# Reshaping a nanobody against a Jannaschia DUF3572 protein

The surface this nanobody covers is mostly helical. One helix near the target's N-terminus presents small and hydrophobic residues between charged ones, and beside it lies a polar stretch running from a helix through a loop into another helix. The target is a DUF3572 domain-containing protein from Jannaschia, possibly a single domain of it.

Target sequence: MTQDHAEVIALGALGWLAEADLLDTFMSATGAERDAIRAAAESPEFLGAVLDFALMDDTWVRGICDAQNLSYDSLLRARAALPGGDLPHWT

Starting nanobody: EVQLVESGGGLVQAGGSLRLFCAASGFTLGNYQVAWLRQAPGKRREWVALILKSGGTLYADSVKDRFTISRDNAKNTVSLQMNSLKPEDTAIYFCARPKNDDSLLWGQGTQVTVSS

Here is the predicted structure of the unmutated complex.
């Protein structure tokens, strides 16, 4: 999976979280501010953090993957293709 | 046969406008999120705009308020309206949707050239 493909997956995840009313939860969990999210969405590091957040909950993973017509492994592979992807996730 | 075809590219002067189209055949494009990406010579491919299956939209900061992505399910198309074009917007533009876990389905691309 290329980095540009992984970025598109992560952008779709960000959009899904916003529509599911999880963006406030994302901001609380990461310390991100709402105004900074638009500029940060161009950052592969930030998009990696979006996937880290989404991977915390199997229901969110299923919703994101269903919306993009992808298997569950796609989010994991997308995370690995973005900066910091070899690091363990916090549980 | 499952296909995406981009069109509407061309040569335009700075400050001008173009409308790109992404036409789908062999499947219903409205069932997929669709991205526009662009690649300039010597640069890596970058995302420009995204439209979700739900209709929600996301834009790169560099094109926000100048580009508008929209969907026409009756015509099975997605379009990119590009206003206030700059020489920096010169690139091959691709539309893409998910194909499988490892790949996107792309069209052939359409060239946009913005002269100063």

All structures and effects on binding are computed, not measured, and may be mistaken. Residues are numbered sequentially along each chain, without an antibody numbering scheme. Each trial alters the binder and is compared with the working design, the best so far.

## Leu50Asp

What happens when an acid replaces the binder's Leu50, a CDR2 residue resting against target Leu11?

The modelled interface deteriorates, and Leu50 stays. With aspartate, no reliable bound arrangement emerges. A charge beside a leucine probably gives up water without finding a polar partner.

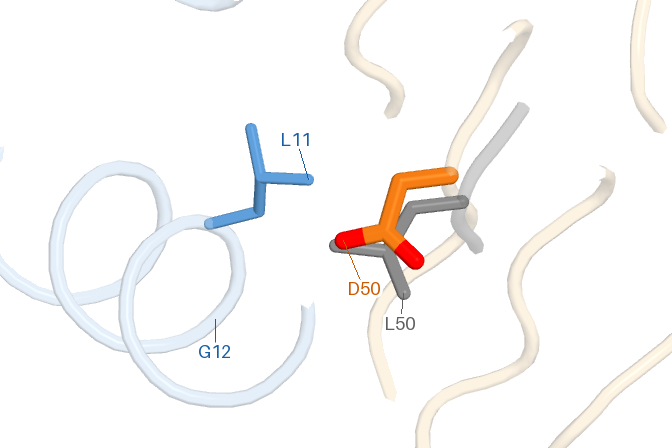
Leu50Asp near target Leu11 and Gly12, with the old side chain gray, the new one orange and target residues blue. The close-ups each come from a single predicted structure, whose polar contacts are dashed; the text counts only contacts that most of the models share.

## Leu52Met and Leu104Phe

How do methionine and phenylalanine compare with two binder leucines? Leu52 in CDR2 lies on target Gly15 and Glu19, and Leu104 in CDR3 touches target His5.

The pair is predicted to strengthen binding, and both replacements enter the working design. Met52 keeps the same partners, while Phe104 also reaches target Val8. Binder Arg44 gains a salt bridge to target Glu7, and binder Lys53 a hydrogen bond to the target's Asp66 backbone. Fuller coverage of the helix may help, but neither replacement can be credited alone.

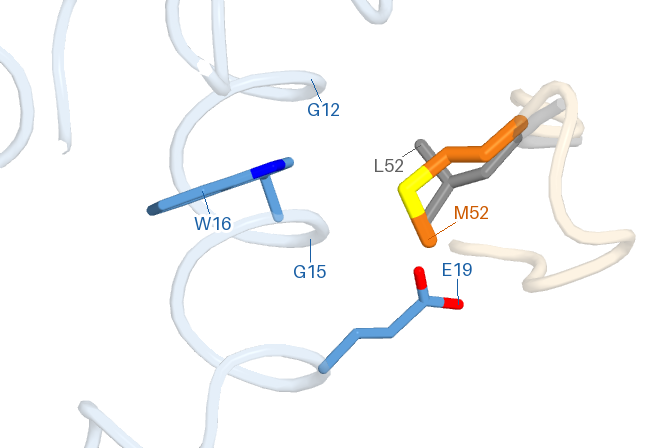
Leu52Met with target Gly12, Gly15, Trp16 and Glu19.

## Lys53Thr

Can threonine stand in for CDR2's Lys53, which bonds to the backbone of target Asp66 and leans on Ala67?

This variant scores below the working design and is dropped. Thr53 only grazes Ala67, although binder Asn31 and Asn100 gain contacts along target Asn69 to Ser71. Threonine seems too short to reach the backbone as lysine does.

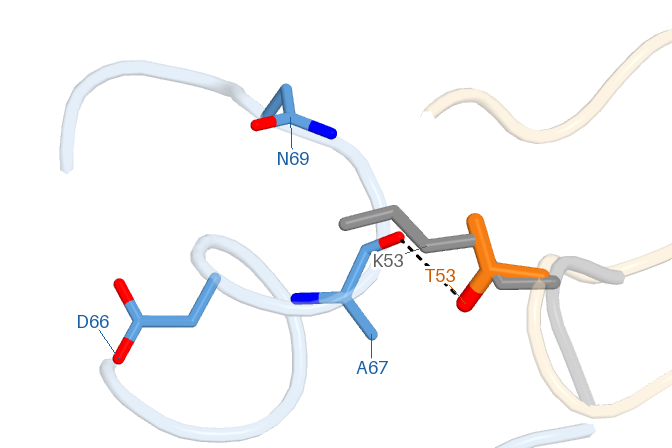
Lys53Thr with target Asp66, Ala67 and Asn69.

## Asn31Tyr and Ser54Val

What follows from changing CDR1's Asn31, which brushes target Asn69, together with CDR2's Ser54, which hydrogen-bonds to target Glu19?

By the model, the variant is far less likely to bind, so neither replacement is kept. Tyr31 makes a backbone hydrogen bond to Asn69, while Val54 hardly meets Glu19. Losing the serine hydroxyl is a plausible cause, though the tyrosine could contribute.

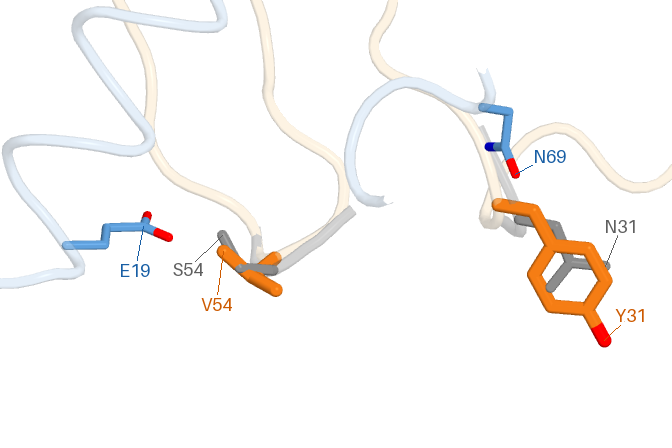
Ser54Val and Asn31Tyr with target Glu19 and Asn69.

## Asp102Gln

Does the charge on CDR3's Asp102 matter? It forms a salt bridge with target Arg77, and its backbone bonds to target His5.

With glutamine, predicted binding is about the same, and Asp102 remains. The backbone bond survives and the salt bridge goes. That bridge may add little, perhaps because binder Asp101 also pairs with Arg77.

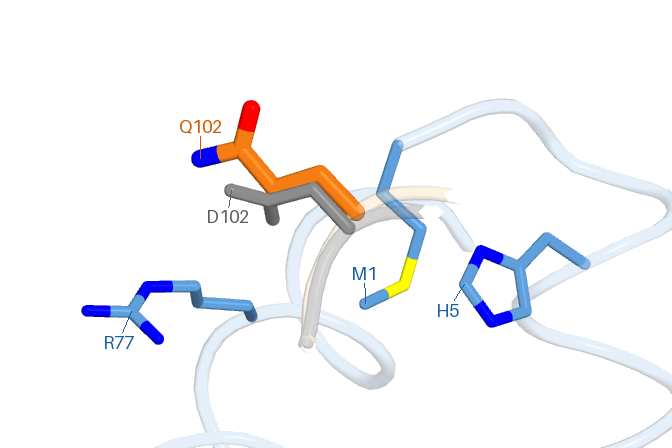
Asp102Gln with target Met1, His5 and Arg77.

## Asp101Gln

What does glutamine do at the neighboring position? Binder Asp101 hydrogen-bonds to target Ser71 and Ser74, touches both, and forms a salt bridge with Arg77.

The variant scores level with the working design, which is unchanged. Gln101 retains a bond to Ser71 and lies against Arg77. Water competes for exposed polar groups, so the lost bonds may be worth less than they appear.

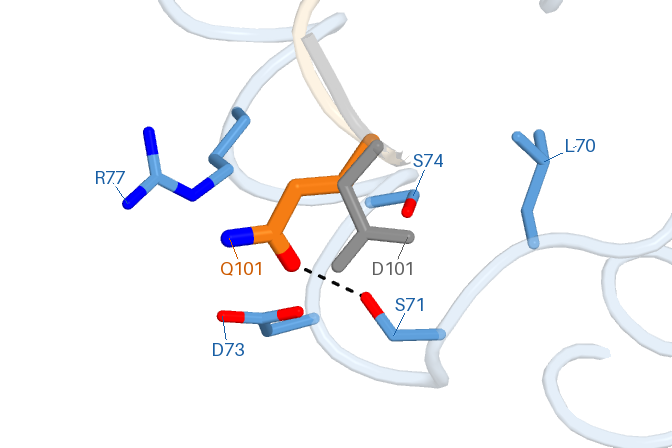
Asp101Gln with target Leu70, Ser71, Asp73, Ser74 and Arg77.

## Ser54Tyr

How does a hydroxyl on a large ring compare with binder Ser54, the hydrogen-bond partner of target Glu19?

Tyrosine underperforms by a wide margin in silico and is rejected. It finds no lasting target contact, although the backbone of binder Gly56 now bonds to Glu19. Binder Lys53 loses its bond to target Asp66, and binder Trp47 leaves target Glu42. Together with the valine variant, this suggests that the site needs a hydroxyl held close to the backbone.

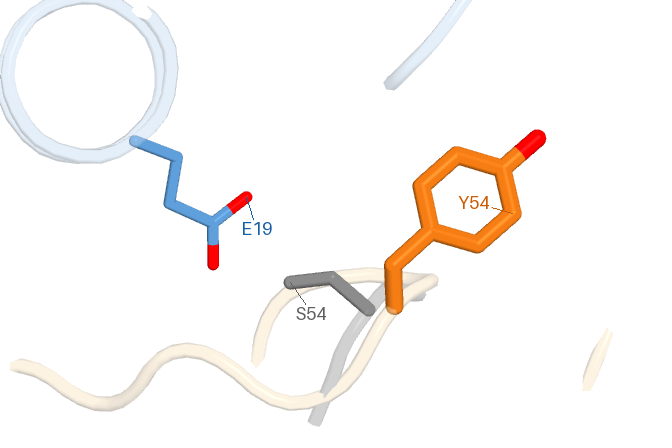
Ser54Tyr with target Glu19.

## Asp102His

What if histidine replaces binder Asp102, with its salt bridge to target Arg77 and backbone bond to target His5?

The modelled interface is essentially as good as before, and aspartate stays. His102 rests against Arg77 and makes neither bond, which again suggests a tolerant position.

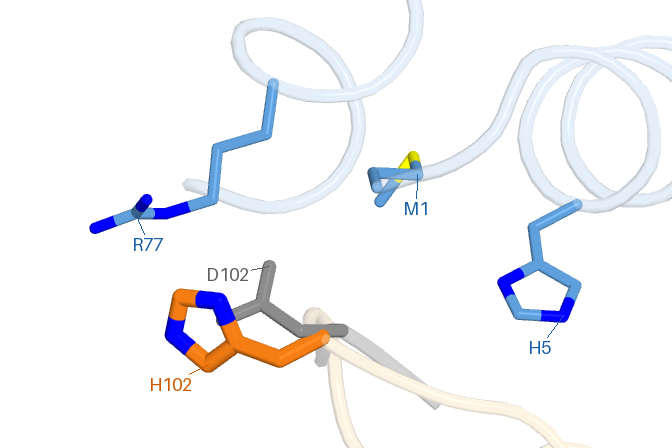
Asp102His with target Met1, His5 and Arg77.

## Pro98Asn

How does asparagine fare in place of CDR3's Pro98, which sits against target Gln68?

The modelled interface improves, and Asn98 joins the working design. It hydrogen-bonds to target His5 and the Gln68 backbone and touches Leu70, while binder Leu37 loses contact with target Val8. The amide probably satisfies polar groups that proline's hydrocarbon ring cannot.

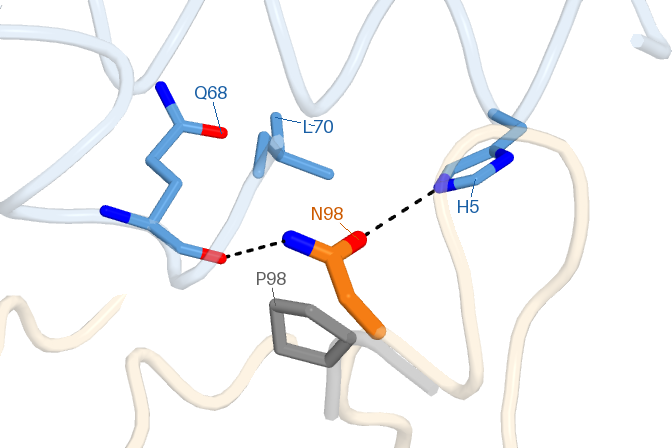
Pro98Asn with target His5, Gln68 and Leu70.

## Ser103Leu

What does leucine do in place of CDR3's Ser103, whose backbone bonds to target His5?

Predicted binding barely moves, so serine is retained. Leu103 only skims His5 and the bond is gone, suggesting that neither the bond nor the added bulk counts for much.

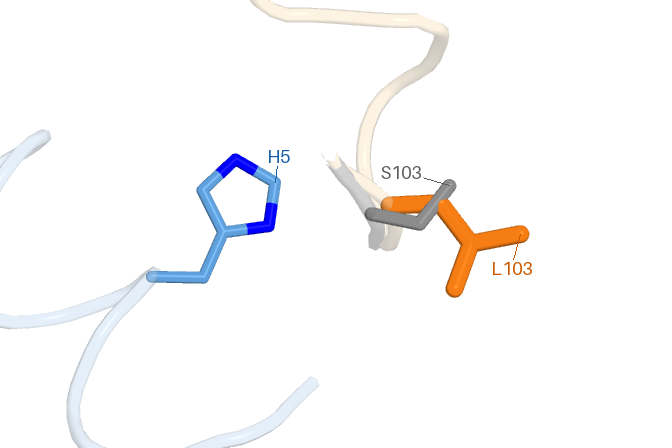
Ser103Leu with target His5.

## Phe104Asn

Can a small amide do the job of binder Phe104, which now covers target Asp4, His5 and Val8?

The replacement is predicted to weaken binding and is discarded. Asn104 touches and hydrogen-bonds to His5 but leaves Asp4 and Val8. Binder Leu37 regains Val8, and binder Trp47 bonds to the target's Ala41 backbone. These gains apparently cannot make up for the ring's broad contact.

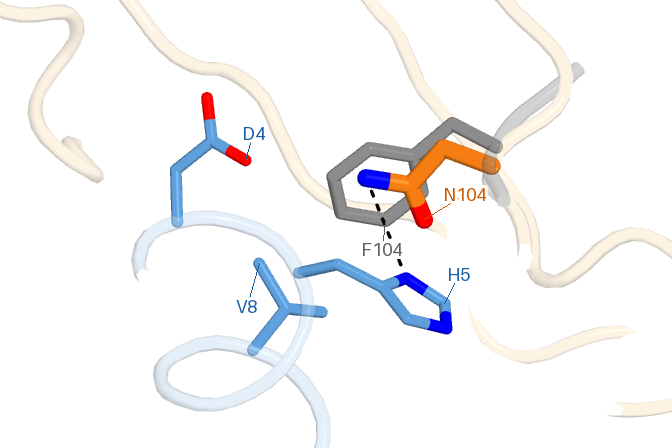
Phe104Asn with target Asp4, His5 and Val8.

## Met52Phe

How does an aromatic ring compare with binder Met52, which stretches over target Gly15 and Glu19?

Phenylalanine scores below methionine, so Met52 stays. The ring touches Gly15 but not Glu19. Binder Leu58 loses its own contact with Gly15, while binder Lys53 gains a bond to target Asn69. A rigid ring may follow the helix less well than a flexible chain.

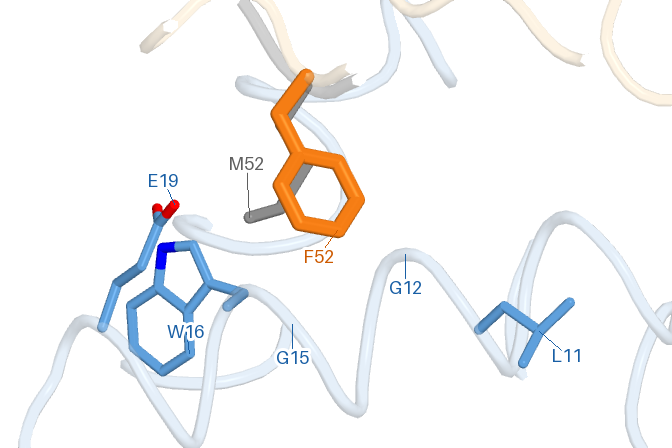
Met52Phe with target Leu11, Gly12, Gly15, Trp16 and Glu19.

## Tyr32Ala and Gln33Leu

What happens when two CDR1 residues become nonpolar? Tyr32 lies against target Asn69, and Gln33 touches and hydrogen-bonds to target Gln68.

The pair underperforms in silico and is not carried forward. Ala32 has no steady partner, and Leu33 touches Gln68 without bonding. Binder Asn98 shifts its bond from the Gln68 backbone to the side chain, and binder Lys53 loses target Asp66, among other adjustments. A poorer fit to this polar stretch is likely, but either replacement could be responsible.

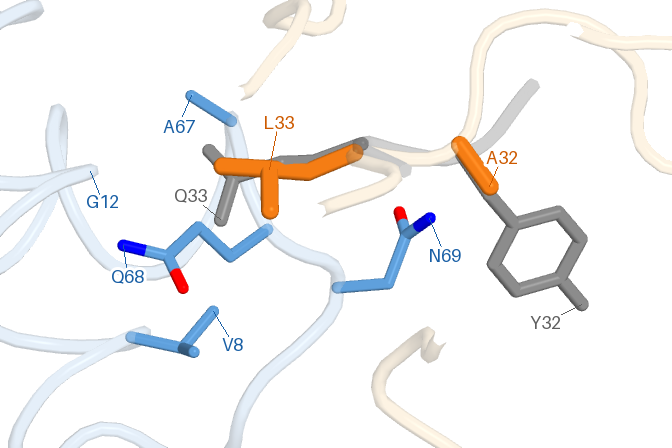
Gln33Leu and Tyr32Ala with target Val8, Gly12, Ala67, Gln68 and Asn69.

## Phe104His

What does histidine make of the place where binder Phe104 meets target Asp4, His5 and Val8?

By the model, the two are about equally likely to bind, and phenylalanine remains. His104 still covers His5 and Val8, and binder Leu37 again reaches Val8. Set beside asparagine, this suggests that a ring spanning both residues matters more than strict hydrophobicity.

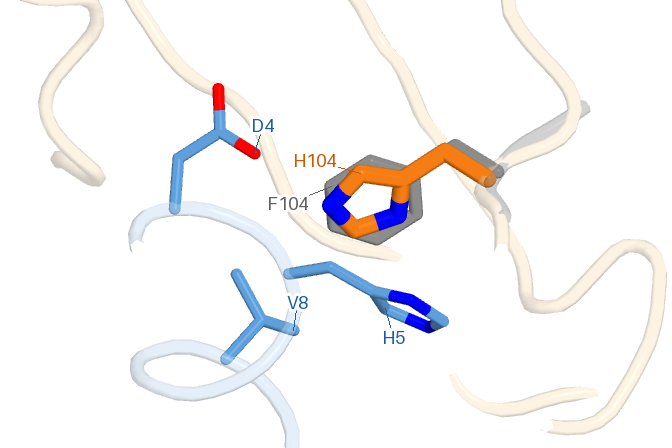
Phe104His with target Asp4, His5 and Val8.

## Met52Tyr

How does tyrosine behave where binder Met52 contacts target Gly15 and Glu19?

The modelled interface deteriorates sharply, and methionine is kept. Tyr52 bonds to the backbone of target Leu11 and lies on Leu11, Gly12 and Gly15. As with phenylalanine, the Glu19 contact disappears and binder Leu58 loses Gly15. Rings seem to fit poorly here, though the contacts do not explain why tyrosine costs more.

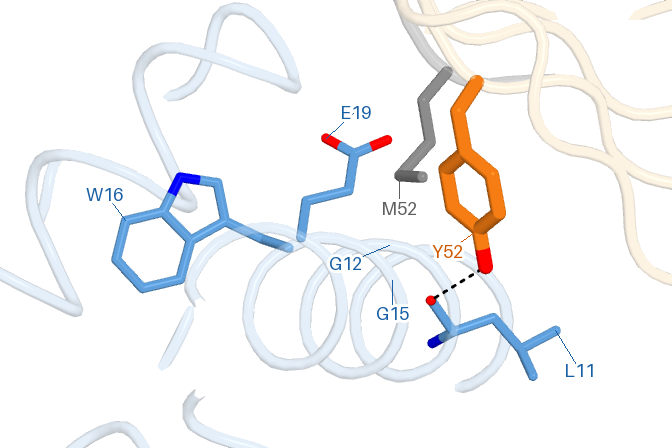
Met52Tyr with target Leu11, Gly12, Gly15, Trp16 and Glu19.

## Ser103Ala

Does the hydroxyl matter on binder Ser103, which bonds to target His5 through its backbone?

Alanine scores on a par with serine and is not adopted. The backbone bond persists. As with leucine, the side chain appears to have little influence.

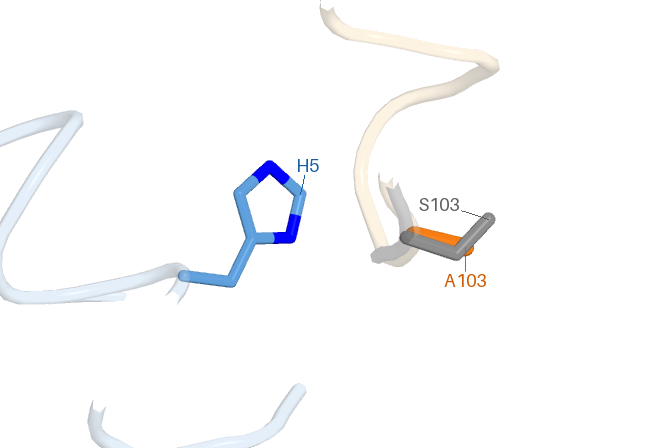
Ser103Ala with target His5.

## Asp101Thr and Asp102Ser

What if both CDR3 acids change together? Each forms a salt bridge with target Arg77. Asp101 also bonds to target Ser71 and Ser74 and sits near the like-charged Asp73, while Asp102's backbone bonds to target His5.

Predicted binding holds roughly steady, and both aspartates remain. Thr101 makes only glancing contacts, and Ser102 keeps the backbone bond. Both salt bridges vanish, so one acid covering for the other cannot fully explain the earlier results. This patch may simply contribute little, or relief from repulsion by Asp73 may offset the loss.

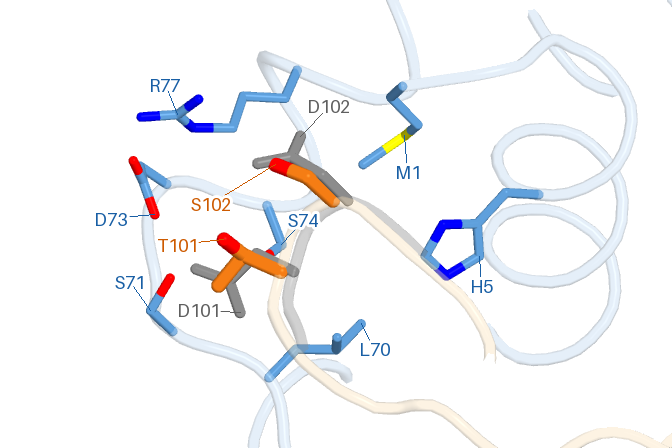
Asp101Thr and Asp102Ser with target Met1, His5, Leu70, Ser71, Asp73, Ser74 and Arg77.

## Ala35Asn

How does asparagine compare with CDR1's Ala35, which rests on target Val8?

The variant outperforms the working design in silico and replaces it. Asn35 itself scarcely touches Val8. Binder Trp47 gains Val8, Leu58 gains target Leu14, and the Asn31 backbone bonds to target Asn69. Meanwhile binder Gln33 loses its bond to target Gln68, Arg44 its bridge to target Glu7, and Trp47 its contact with target Glu42. The benefit may come from this resettling, since the new side chain's own contact does not explain it.

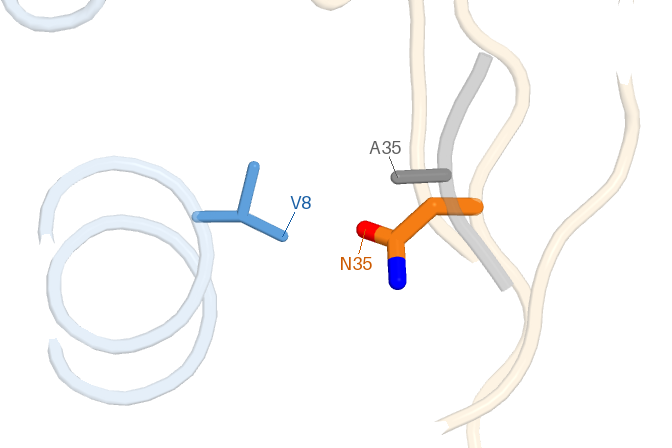
Ala35Asn with target Val8.

## The resulting design

The best design carries Ala35Asn, Leu52Met, Pro98Asn and Leu104Phe. It scores far above the starting nanobody, and its interface is predicted with confidence.

Final nanobody: EVQLVESGGGLVQAGGSLRLFCAASGFTLGNYQVNWLRQAPGKRREWVALIMKSGGTLYADSVKDRFTISRDNAKNTVSLQMNSLKPEDTAIYFCARNKNDDSFLWGQGTQVTVSS

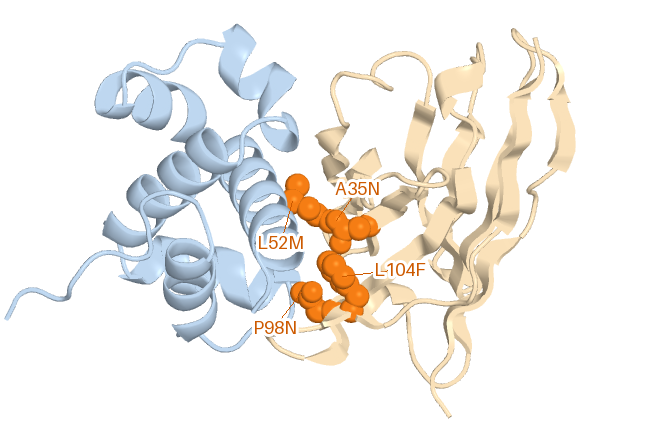
The final complex, with the target pale blue, the binder pale orange and side chains that differ from the start as orange spheres.

## What this target asks of a binder

The predictions favor close coverage of the target's first helix. That means a hydrophobic Leu50 against target Leu11, a flexible Met52 over Gly15 and Glu19, and a ring at binder position 104 across His5 and Val8. Binder Trp47 and Leu58 extend this cover, though neither is varied.

They also favor well-placed polar groups: the small Ser54 at target Glu19, the long Lys53 at the Asp66 backbone, and Asn98 at the Gln68 backbone. Asparagine is preferred to alanine at binder position 35, apparently indirectly. Binder Tyr32 and Gln33 are worth keeping beside target Asn69 and Gln68, though they are tested only together.

Binder positions 101 to 103 tolerate every replacement tried, even those removing the salt bridges to target Arg77. The predictions argue against an acid at binder position 50, rings at 52, a short side chain at 53, bulk at 54 and a small amide at 104.